A glutamate in a loop of the target, with an aspartate right beside it, gives this binding site a distinctly acidic centre. The target is a family 25 carbohydrate binding domain from Pelotomaculum, and the binder is a nanobody. All structures and outcomes here are predictions from a model, and none has been verified by experiment.

Target sequence: MYNQGWSDQQRGVQVKALNPQASDITVYYTGLLNKAGATQVFLHAGFGDPKHWSITEDYRMQRTPEGWKKSFNMEDHTVSFCFRDSGNNWDNNNGNNWTYRIT

Starting nanobody: QVQLVESGGGLVQAGGSLRLSCAASGSTFTFDRMGWYRQAPGKQREVVATSKSDGGALYADSVKGRFTISRDNDKNTVDLQMNNLKPEDTADYYCRAVREISGGLSDVYWGQGTQVTVSS

Co-folded model of the target and the binder:
Amino acid sequence: MYNQGWSDQQRGVQVKALNPQASDITVYYTGLLNKAGATQVFLHAGFGDPKHWSITEDYRMQRTPEGWKKSFNMEDHTVSFCFRDSGNNWDNNNGNNWTYRIT
Amino acid sequence: QVQLVESGGGLVQAGGSLRLSCAASGSTFTFDRMGWYRQAPGKQREVVATSKSDGGALYADSVKGRFTISRDNDKNTVDLQMNNLKPEDTADYYCRAVREISGGLSDVYWGQGTQVTVSS
């Protein structure tokens, strides 16, 4: 199935696949840090085991009229992520983070 | 035309070392990311180590302190030095290279793999 993804509208997070194999995805963010007026938002991502964030990236997100977005290649079948601003305030889904898995 | 070729696999006793090498041919550009993945029998392929063109290196927890990834952009190669090998490191090891292109998409290339067997 081509268009794999999901939306957490309550928390302002959406994932969309960019290609049929879902090896490239876009994460959209309009959550707490955006509502608080953050001037920079970073997507902090961990690939692989959601319980052991060892392969991590800290992506600077691109601003949009609605919020923030970042497109990236999936380093593994699973990515877990959360968000931070430049002041080290975090939006991590109350400690649960968000997870996207290629199926 | 891009082709990735791994080498350096083999049989080694636990505690030993191996160095894997991956050479890319058919590319006139530097990849944004090159890395090593592995797949043990009956298991899903997993990331082992990743090297970005800007020099960043990331490692799976299971190999931190034992494995070192290194990259030579002039030779278009990525190597994996594996020290203190354990039987659980036994797997097929695959080289992967990524070039980011327009629209947020990527070209992804895989090698055919090299087998590493660690005997106890």
């Amino acid at each position: 199935m081509y268009n794999q993804g999901w939306s957490d509208q309550q928390r302002g997070v959406q994932v969309k696949a960019l290609n049929p194999q879902a090896s490239d995805i876009t994460v959209y963010y309009t959550g707490l840090l955006n509502k608080a007026g953050a001037t920079q938002v970073f997507l902090h991502a961990g690939f692989g085991d959601p319980k052991h964030w060892s392969i991590t990236e800290d992506y600077r997100m691109q601003r949009t009229p609605e919020g923030w977005k970042k497109s990236f290649n999936m380093e593994d079948h699973t990515v877990s992520f959360c968000f931070r601003d430049s002041g080290n305030n975090w939006d991590n889904n109350n400690g649960n983070n968000w997870t996207y898995r290629i199926t | 035309q891009v082709q990735l070729v791994e080498s350096g696999g083999g049989l080694v006793q636990a505690g030993g070392s191996l160095r894997l090498s991956c050479a890319a041919s058919g590319s006139t550009f530097t990849f944004d990311r090159m890395g090593w993945y592995r797949q043990a029998p009956g298991k899903q392929r997993e990331v082992v180590a990743t090297s970005k063109s800007d020099g960043g290196a990331l490692y799976a927890d299971s190999v931190k302190g034992r494995f070192t990834i290194s990259r030579d952009n002039d030779k278009n190669t990525v190597d994996l030095q594996m020290n203190n090998l354990k039987p659980e490191d036994t797997a097929d090891y695959y080289c992967r290279a990524v070039r980011e292109i327009s629209g947020g998409l990527s070209d992804v290339y895989w090698g055919q793999g090299t087998q590493v067997t660690v005997s106890s």

Numbering runs sequentially along each chain, without an antibody scheme. The loop glutamate is the target's Glu75, and a second one, Glu57, lies on a nearby strand. Every substitution is made in the nanobody, and each design is compared with its parent, the best design up to that point.

## Design 1: R96K/V108Y

With R96K/V108Y in place, the binder is predicted to underperform the parent. The parent's Arg96, in CDR3, forms a salt bridge with target Glu75 and hydrogen bonds to Asn73 and the Met74 backbone, while its Val108 only grazes Asn73. Lysine keeps the charge with less reach, and tyrosine adds bulk. The variant has no reliable pose to show which change matters.

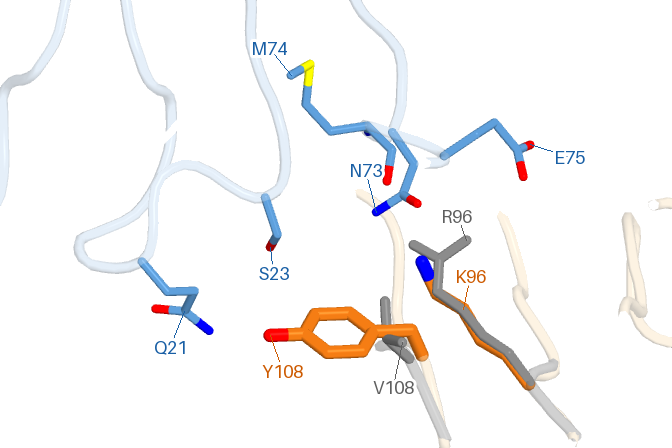
R96K/V108Y on the parent's pose near target Asn73, Met74 and Glu75, with old side chains gray, new ones orange and target residues blue. Only one of the repeated predictions is pictured each time, with dashes for its possible hydrogen bonds; the text follows the consensus of the predictions, so the two can differ.

## Design 2: R96T/S106A

Predicted engagement of the target wanes with R96T/S106A. The binder's Ser106, also in CDR3, hydrogen bonds to target Asp24 through both backbone and side chain and rests against Asn73. Alanine lacks the hydroxyl, and threonine at 96 is short and uncharged. Either loss could explain why the model cannot place this variant convincingly.

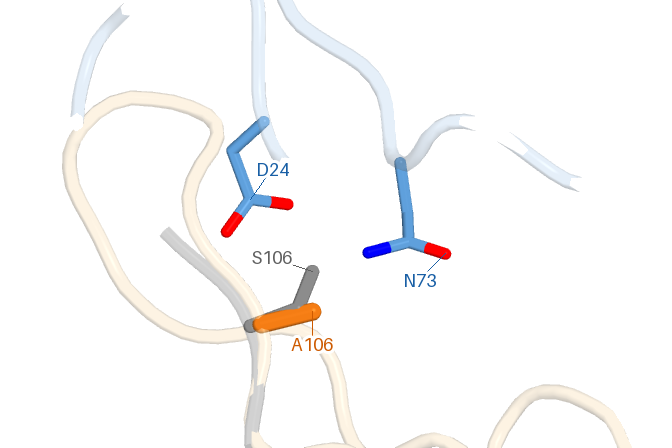
S106A on the parent's pose, beside target Asp24 and Asn73.

## Design 3: L58I

The model's verdict on L58I is a loss. The parent's Leu58, in CDR2, lies against target Ile55 and Glu57. Isoleucine is just as hydrophobic but branches closer to the backbone, so shape probably matters here, although the variant's pose is too uncertain to confirm it.

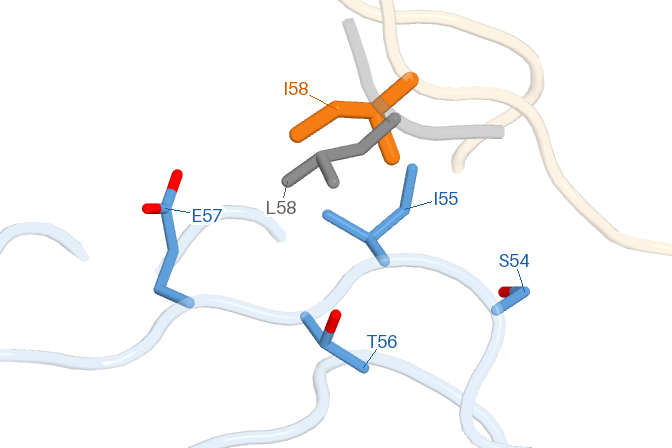
L58I beside the target stretch from Ser54 to Glu57.

## Design 4: R33M/K52N

In the R33M/K52N variant, predicted recognition of the target is poorer. The binder's Arg33, in CDR1, forms salt bridges with target Glu57 and Glu75, and its Lys52, in CDR2, also pairs with Glu57. Both replacements are neutral, and no dependable pose emerges. Withdrawing positive charge from an acidic surface is the likely cause.

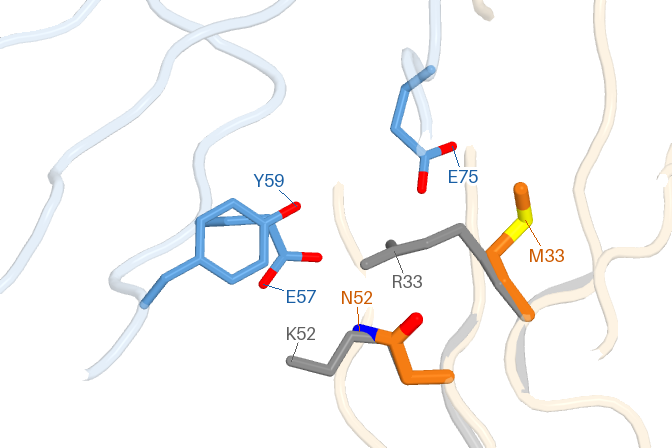
R33M/K52N on the parent's pose, near target Glu57, Tyr59 and Glu75.

## Design 5: T50R/L105K

T50R/L105K is expected to make the nanobody bind better. Its Thr50, in CDR2, hardly reaches target Glu75, whereas arginine lies against that residue and forms salt bridges with both it and Glu57. In exchange, the Glu75 side chain loses its hydrogen bond to binder Tyr37 and its salt bridge to Arg96.

In CDR3, Leu105 had rested on target Leu18 and Asn19, and lysine only skims Leu18 and Asp24. The contacts point toward the arginine, but this pair cannot establish that. Both substitutions carry forward.

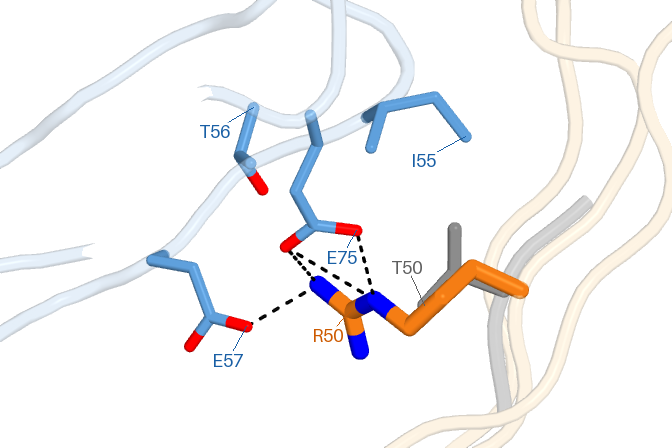
T50R beside target Ile55, Thr56, Glu57 and Glu75.

## Design 6: R33D/K105R

Carrying R33D/K105R, the binder is predicted to fall far short of the parent, and its pose is unresolved. Aspartate puts a negative charge where the binder's Arg33 paired with target Glu75, plausibly turning attraction into repulsion. Arginine at 105 conserves the charge at a lightly engaged position and looks the milder change.

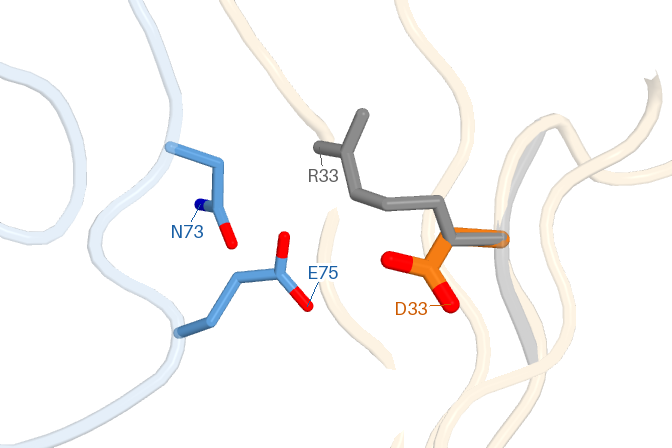
R33D on the parent's pose, near target Asn73 and Glu75.

## Design 7: R33E/G104A

Modelled engagement drops sharply with R33E/G104A, again with no trustworthy pose. An acid at binder position 33 would face the same repulsion from target Glu75. Meanwhile, alanine adds a methyl group where CDR3's Gly104 skims target Leu18, Asp24, Ser71 and Phe72, and it could crowd or stiffen the loop.

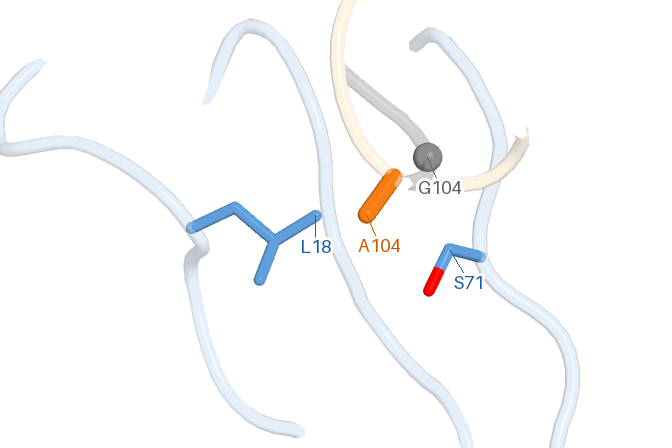
G104A on the parent's pose, near target Leu18 and Ser71.

## Design 8: Y59V

For Y59V, the computed verdict is a large gain. Tyrosine and valine at this CDR2 position both make only glancing contact with target Ser54 and Ile55. The differences appear nearby: binder Lys52 now lies against target Glu57, and Asp61 recovers a backbone hydrogen bond to Ser54 that the starting design had. Removing the ring may let this stretch settle more closely. Val59 joins the parent.

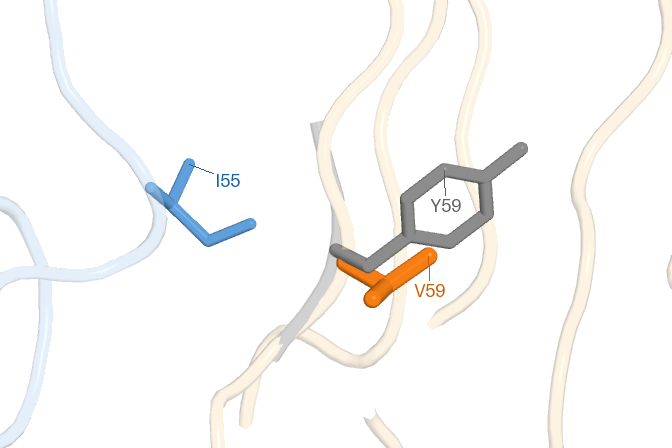
Y59V beside target Ile55.

## Design 9: G103E/G104S

The G103E/G104S variant is predicted to recognize the target far less well. Both CDR3 positions stay loosely engaged, with Glu103 brushing target Gln62 and Ser71 in place of Leu18. In the framework, Gln44 gains a hydrogen bond to target His77 while Arg45 loses its backbone bond there. These shifts hardly explain so large a loss, and the loop may need glycine's flexibility.

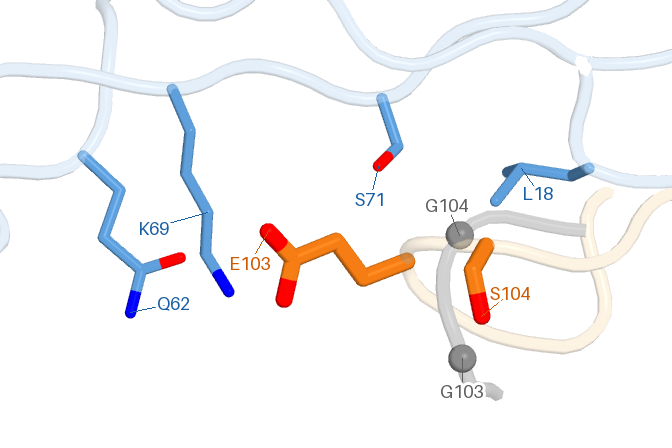
G103E/G104S near target Leu18, Gln62, Lys69 and Ser71.

## Design 10: G104D/K105D

G104D/K105D makes the nanobody bind much worse in the model, which finds no convincing placement. The parent's Lys105 now rests on target Leu18, and its Gly104 sits close to Asp24. Two aspartates would bring negative charge toward that acid while giving up both the glycine and the lysine's long aliphatic stem.

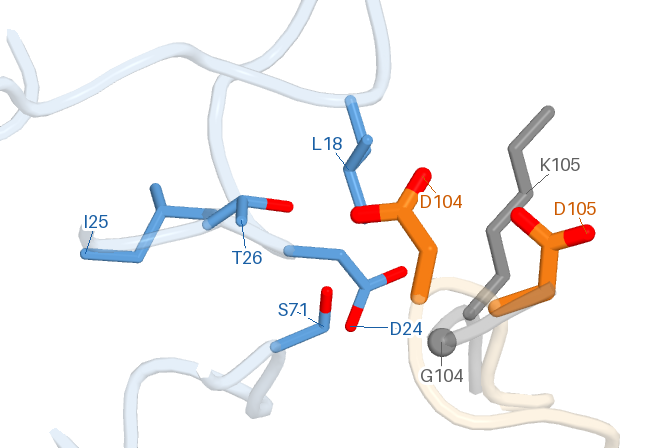
G104D/K105D on the parent's pose, near target Leu18, Asp24 and Ser71.

## Design 11: V59S/V98N

With V59S/V98N, the binder is predicted to roughly match the parent. Like the valines they replace, Ser59 only brushes target Ser54 and Ile55, and CDR3's Asn98 only brushes Asn73. Binder Lys105 gains contact with target Asp24, while Ser106 loses its side-chain hydrogen bond there. Position 59 apparently need not be hydrophobic. The parent keeps both valines.

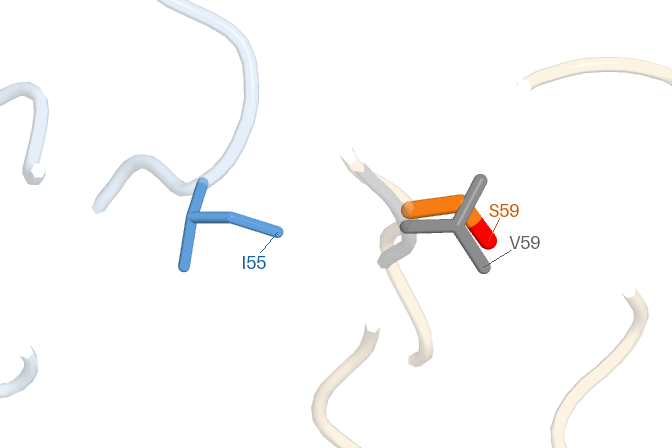
V59S beside target Ile55.

## Design 12: G103D

Computed engagement weakens with G103D. The parent's Gly103 grazes target Leu18, and aspartate adds only faint contact with Gln62 and Ser71. The contacts show no clear cause, but the substitution may restrict the loop or introduce a charge without a good partner.

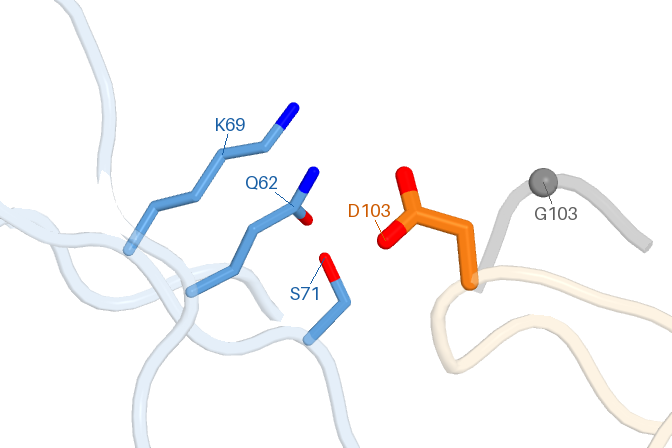
G103D near target Gln62, Lys69 and Ser71.

## Design 13: R50T/K105L

The predicted verdict on R50T/K105L, which restores two starting residues, is a large loss. The parent's Arg50 bridges target Glu57 and Glu75 and hydrogen bonds to the Thr56 backbone. Threonine offers just a hydrogen bond to Glu75.

Binder Leu105 covers target Leu18 and Asn19 again, and Tyr37 and Arg96 regain their bonds to Glu75. However, the binder's backbone hydrogen bonds from Val47 to target Asp76 and from Asp61 to Ser54 disappear. The old contacts seem a poor substitute for the arginine network.

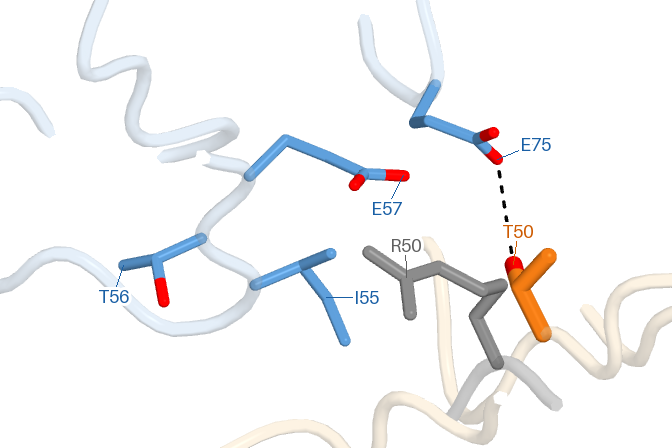
R50T beside target Ile55, Thr56, Glu57 and Glu75.

## Design 14: R96K/E100Y

In the R96K/E100Y variant, modelled recognition improves. Binder Lys96 keeps the arginine's hydrogen bonds to target Asn73 and the Met74 backbone. Tyr100, also in CDR3, lightly touches Asn73, where glutamate had no steady contact. Binder Arg33 gains a hydrogen bond to Asn73 and packing against Glu75, and Lys105 reaches Asn19.

Removing an acid near this acidic site may help, though neither substitution is tested alone. R96K also appeared in Design 1, so its effect seems to depend on its companion or on the parent. Both substitutions are kept.

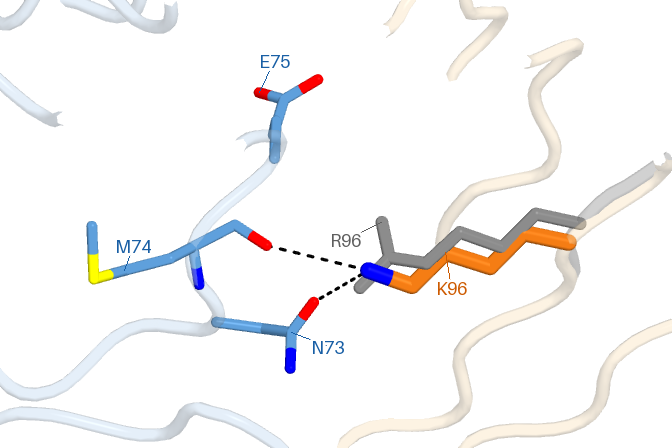
R96K beside target Asn73, Met74 and Glu75.

## Design 15: S106M

S106M is expected to make the nanobody bind far worse, and leaves it without a credible pose. Methionine cannot supply the hydroxyl that binder Ser106 offers target Asp24, and it needs more room beside Asn73. Design 11 tolerated losing that hydrogen bond with serine still present, so bulk may be the greater problem.

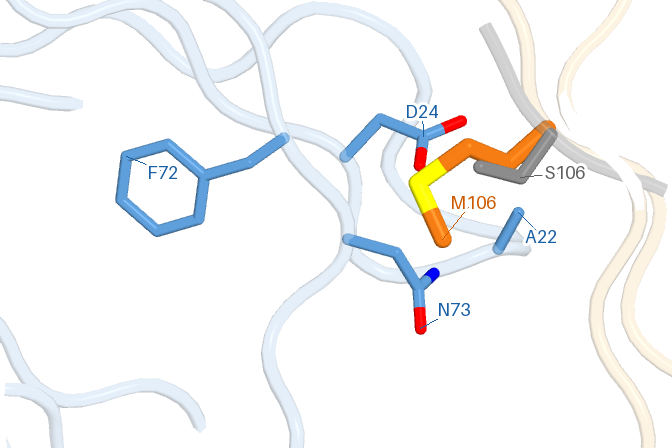
S106M on the parent's pose, near target Ala22, Asp24, Phe72 and Asn73.

## Design 16: R50T

With R50T alone, the binder is predicted to trail the parent. Thr50 touches and hydrogen bonds to target Glu75, but both salt bridges and the Thr56 backbone bond are gone. Binder Arg33 turns to target Glu57 at the expense of its Asn73 bond, Tyr37 regains the Glu75 side chain, and Val47 loses its bond to Asp76. This design isolates the benefit of Arg50, which its neighbours seem unable to replace fully.

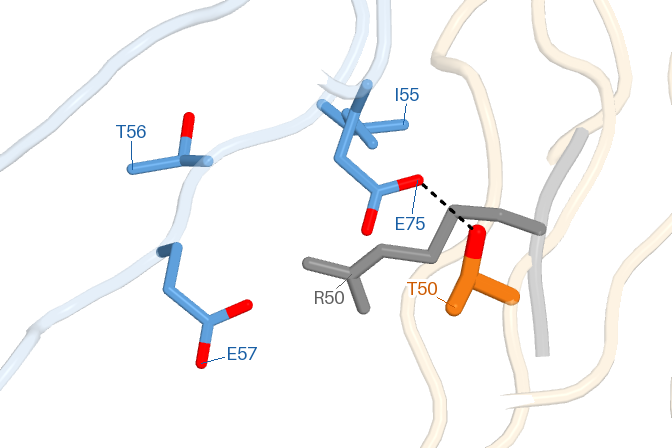
R50T with target Ile55, Thr56, Glu57 and Glu75.

## Design 17: V59L/G103D

Predicted engagement falls steeply with V59L/G103D. Binder Leu59 still only skims target Ser54 and Ile55, and Asp103 skims Leu18. Elsewhere CDR3 loosens, with Val98 losing its packing on target Asn73 and Lys105 on Leu18 and Asn19. G103D was already unfavorable alone in an earlier parent, so the leucine's share is uncertain.

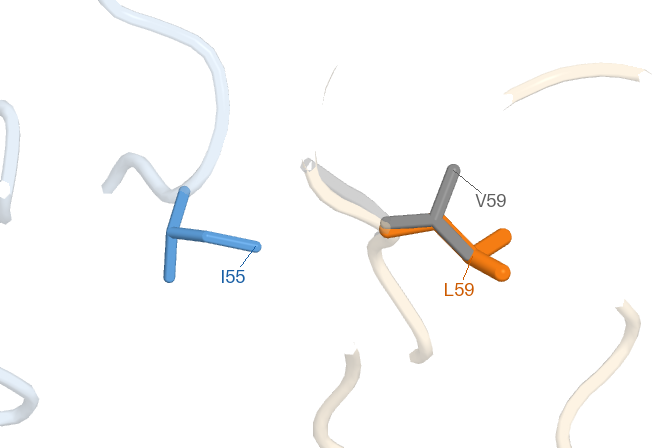
V59L beside target Ile55.

## Design 18: R50K/Y100T

For R50K/Y100T, the model's verdict is a large loss, with no well-defined pose. Lysine keeps the charge at binder position 50, but its single amino group may not span target Glu57, Glu75 and the Thr56 backbone as arginine's broad guanidinium does. Threonine at 100 also removes the ring that brushed target Asn73, so either could contribute.

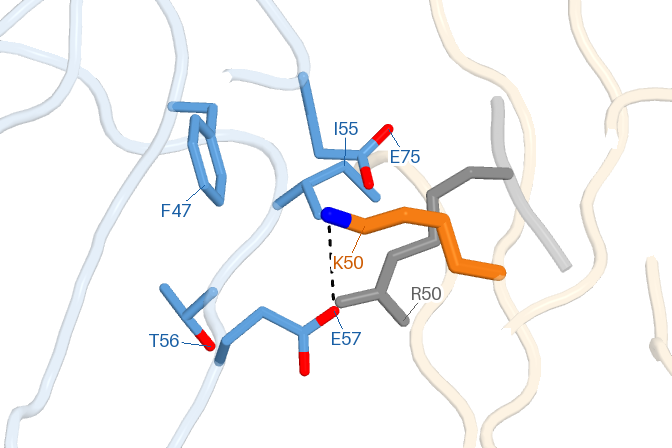
R50K on the parent's pose, near target Phe47, Ile55, Thr56, Glu57 and Glu75.

## What the target wants

The best design overall is Design 14, which carries T50R/Y59V/R96K/E100Y/L105K. It is predicted to bind far better than the starting nanobody, and its interface is modelled with confidence.

Final nanobody: QVQLVESGGGLVQAGGSLRLSCAASGSTFTFDRMGWYRQAPGKQREVVARSKSDGGALVADSVKGRFTISRDNDKNTVDLQMNNLKPEDTADYYCKAVRYISGGKSDVYWGQGTQVTVSS

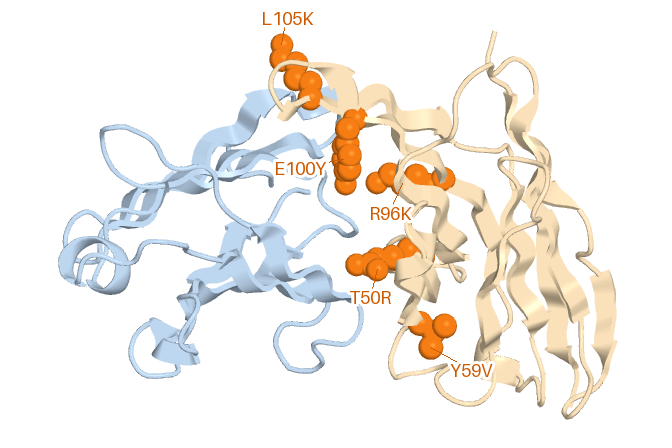
The final complex, with the target pale blue, the binder pale orange and side chains that differ from the start as orange spheres.

The predictions favor positive charge facing the target's Glu57 and Glu75. On the binder, Arg50 spans both and has the most direct support, while Arg33 pairs with Glu75 and Lys52 with Glu57. Lys96 supplies hydrogen bonds to target Asn73 and the Met74 backbone, and a small, polar Ser106 suits Asp24.

Around this core, the model prefers leucine to isoleucine at binder position 58, against target Ile55, and a small side chain such as valine or serine at 59. Binder Lys105 rests on target Leu18 and Asn19. The framework's Tyr37, Arg45, Val47 and Asp61 add hydrogen bonds involving backbone atoms with target Glu75, His77, Asp76 and Ser54, respectively, although these positions were never varied.

The predictions argue against shortening Arg50, adding bulk at 106 or placing an acid at 103. With less certainty, because those substitutions came in pairs, they also discourage acids at 33 and 105 and any replacement of Gly104.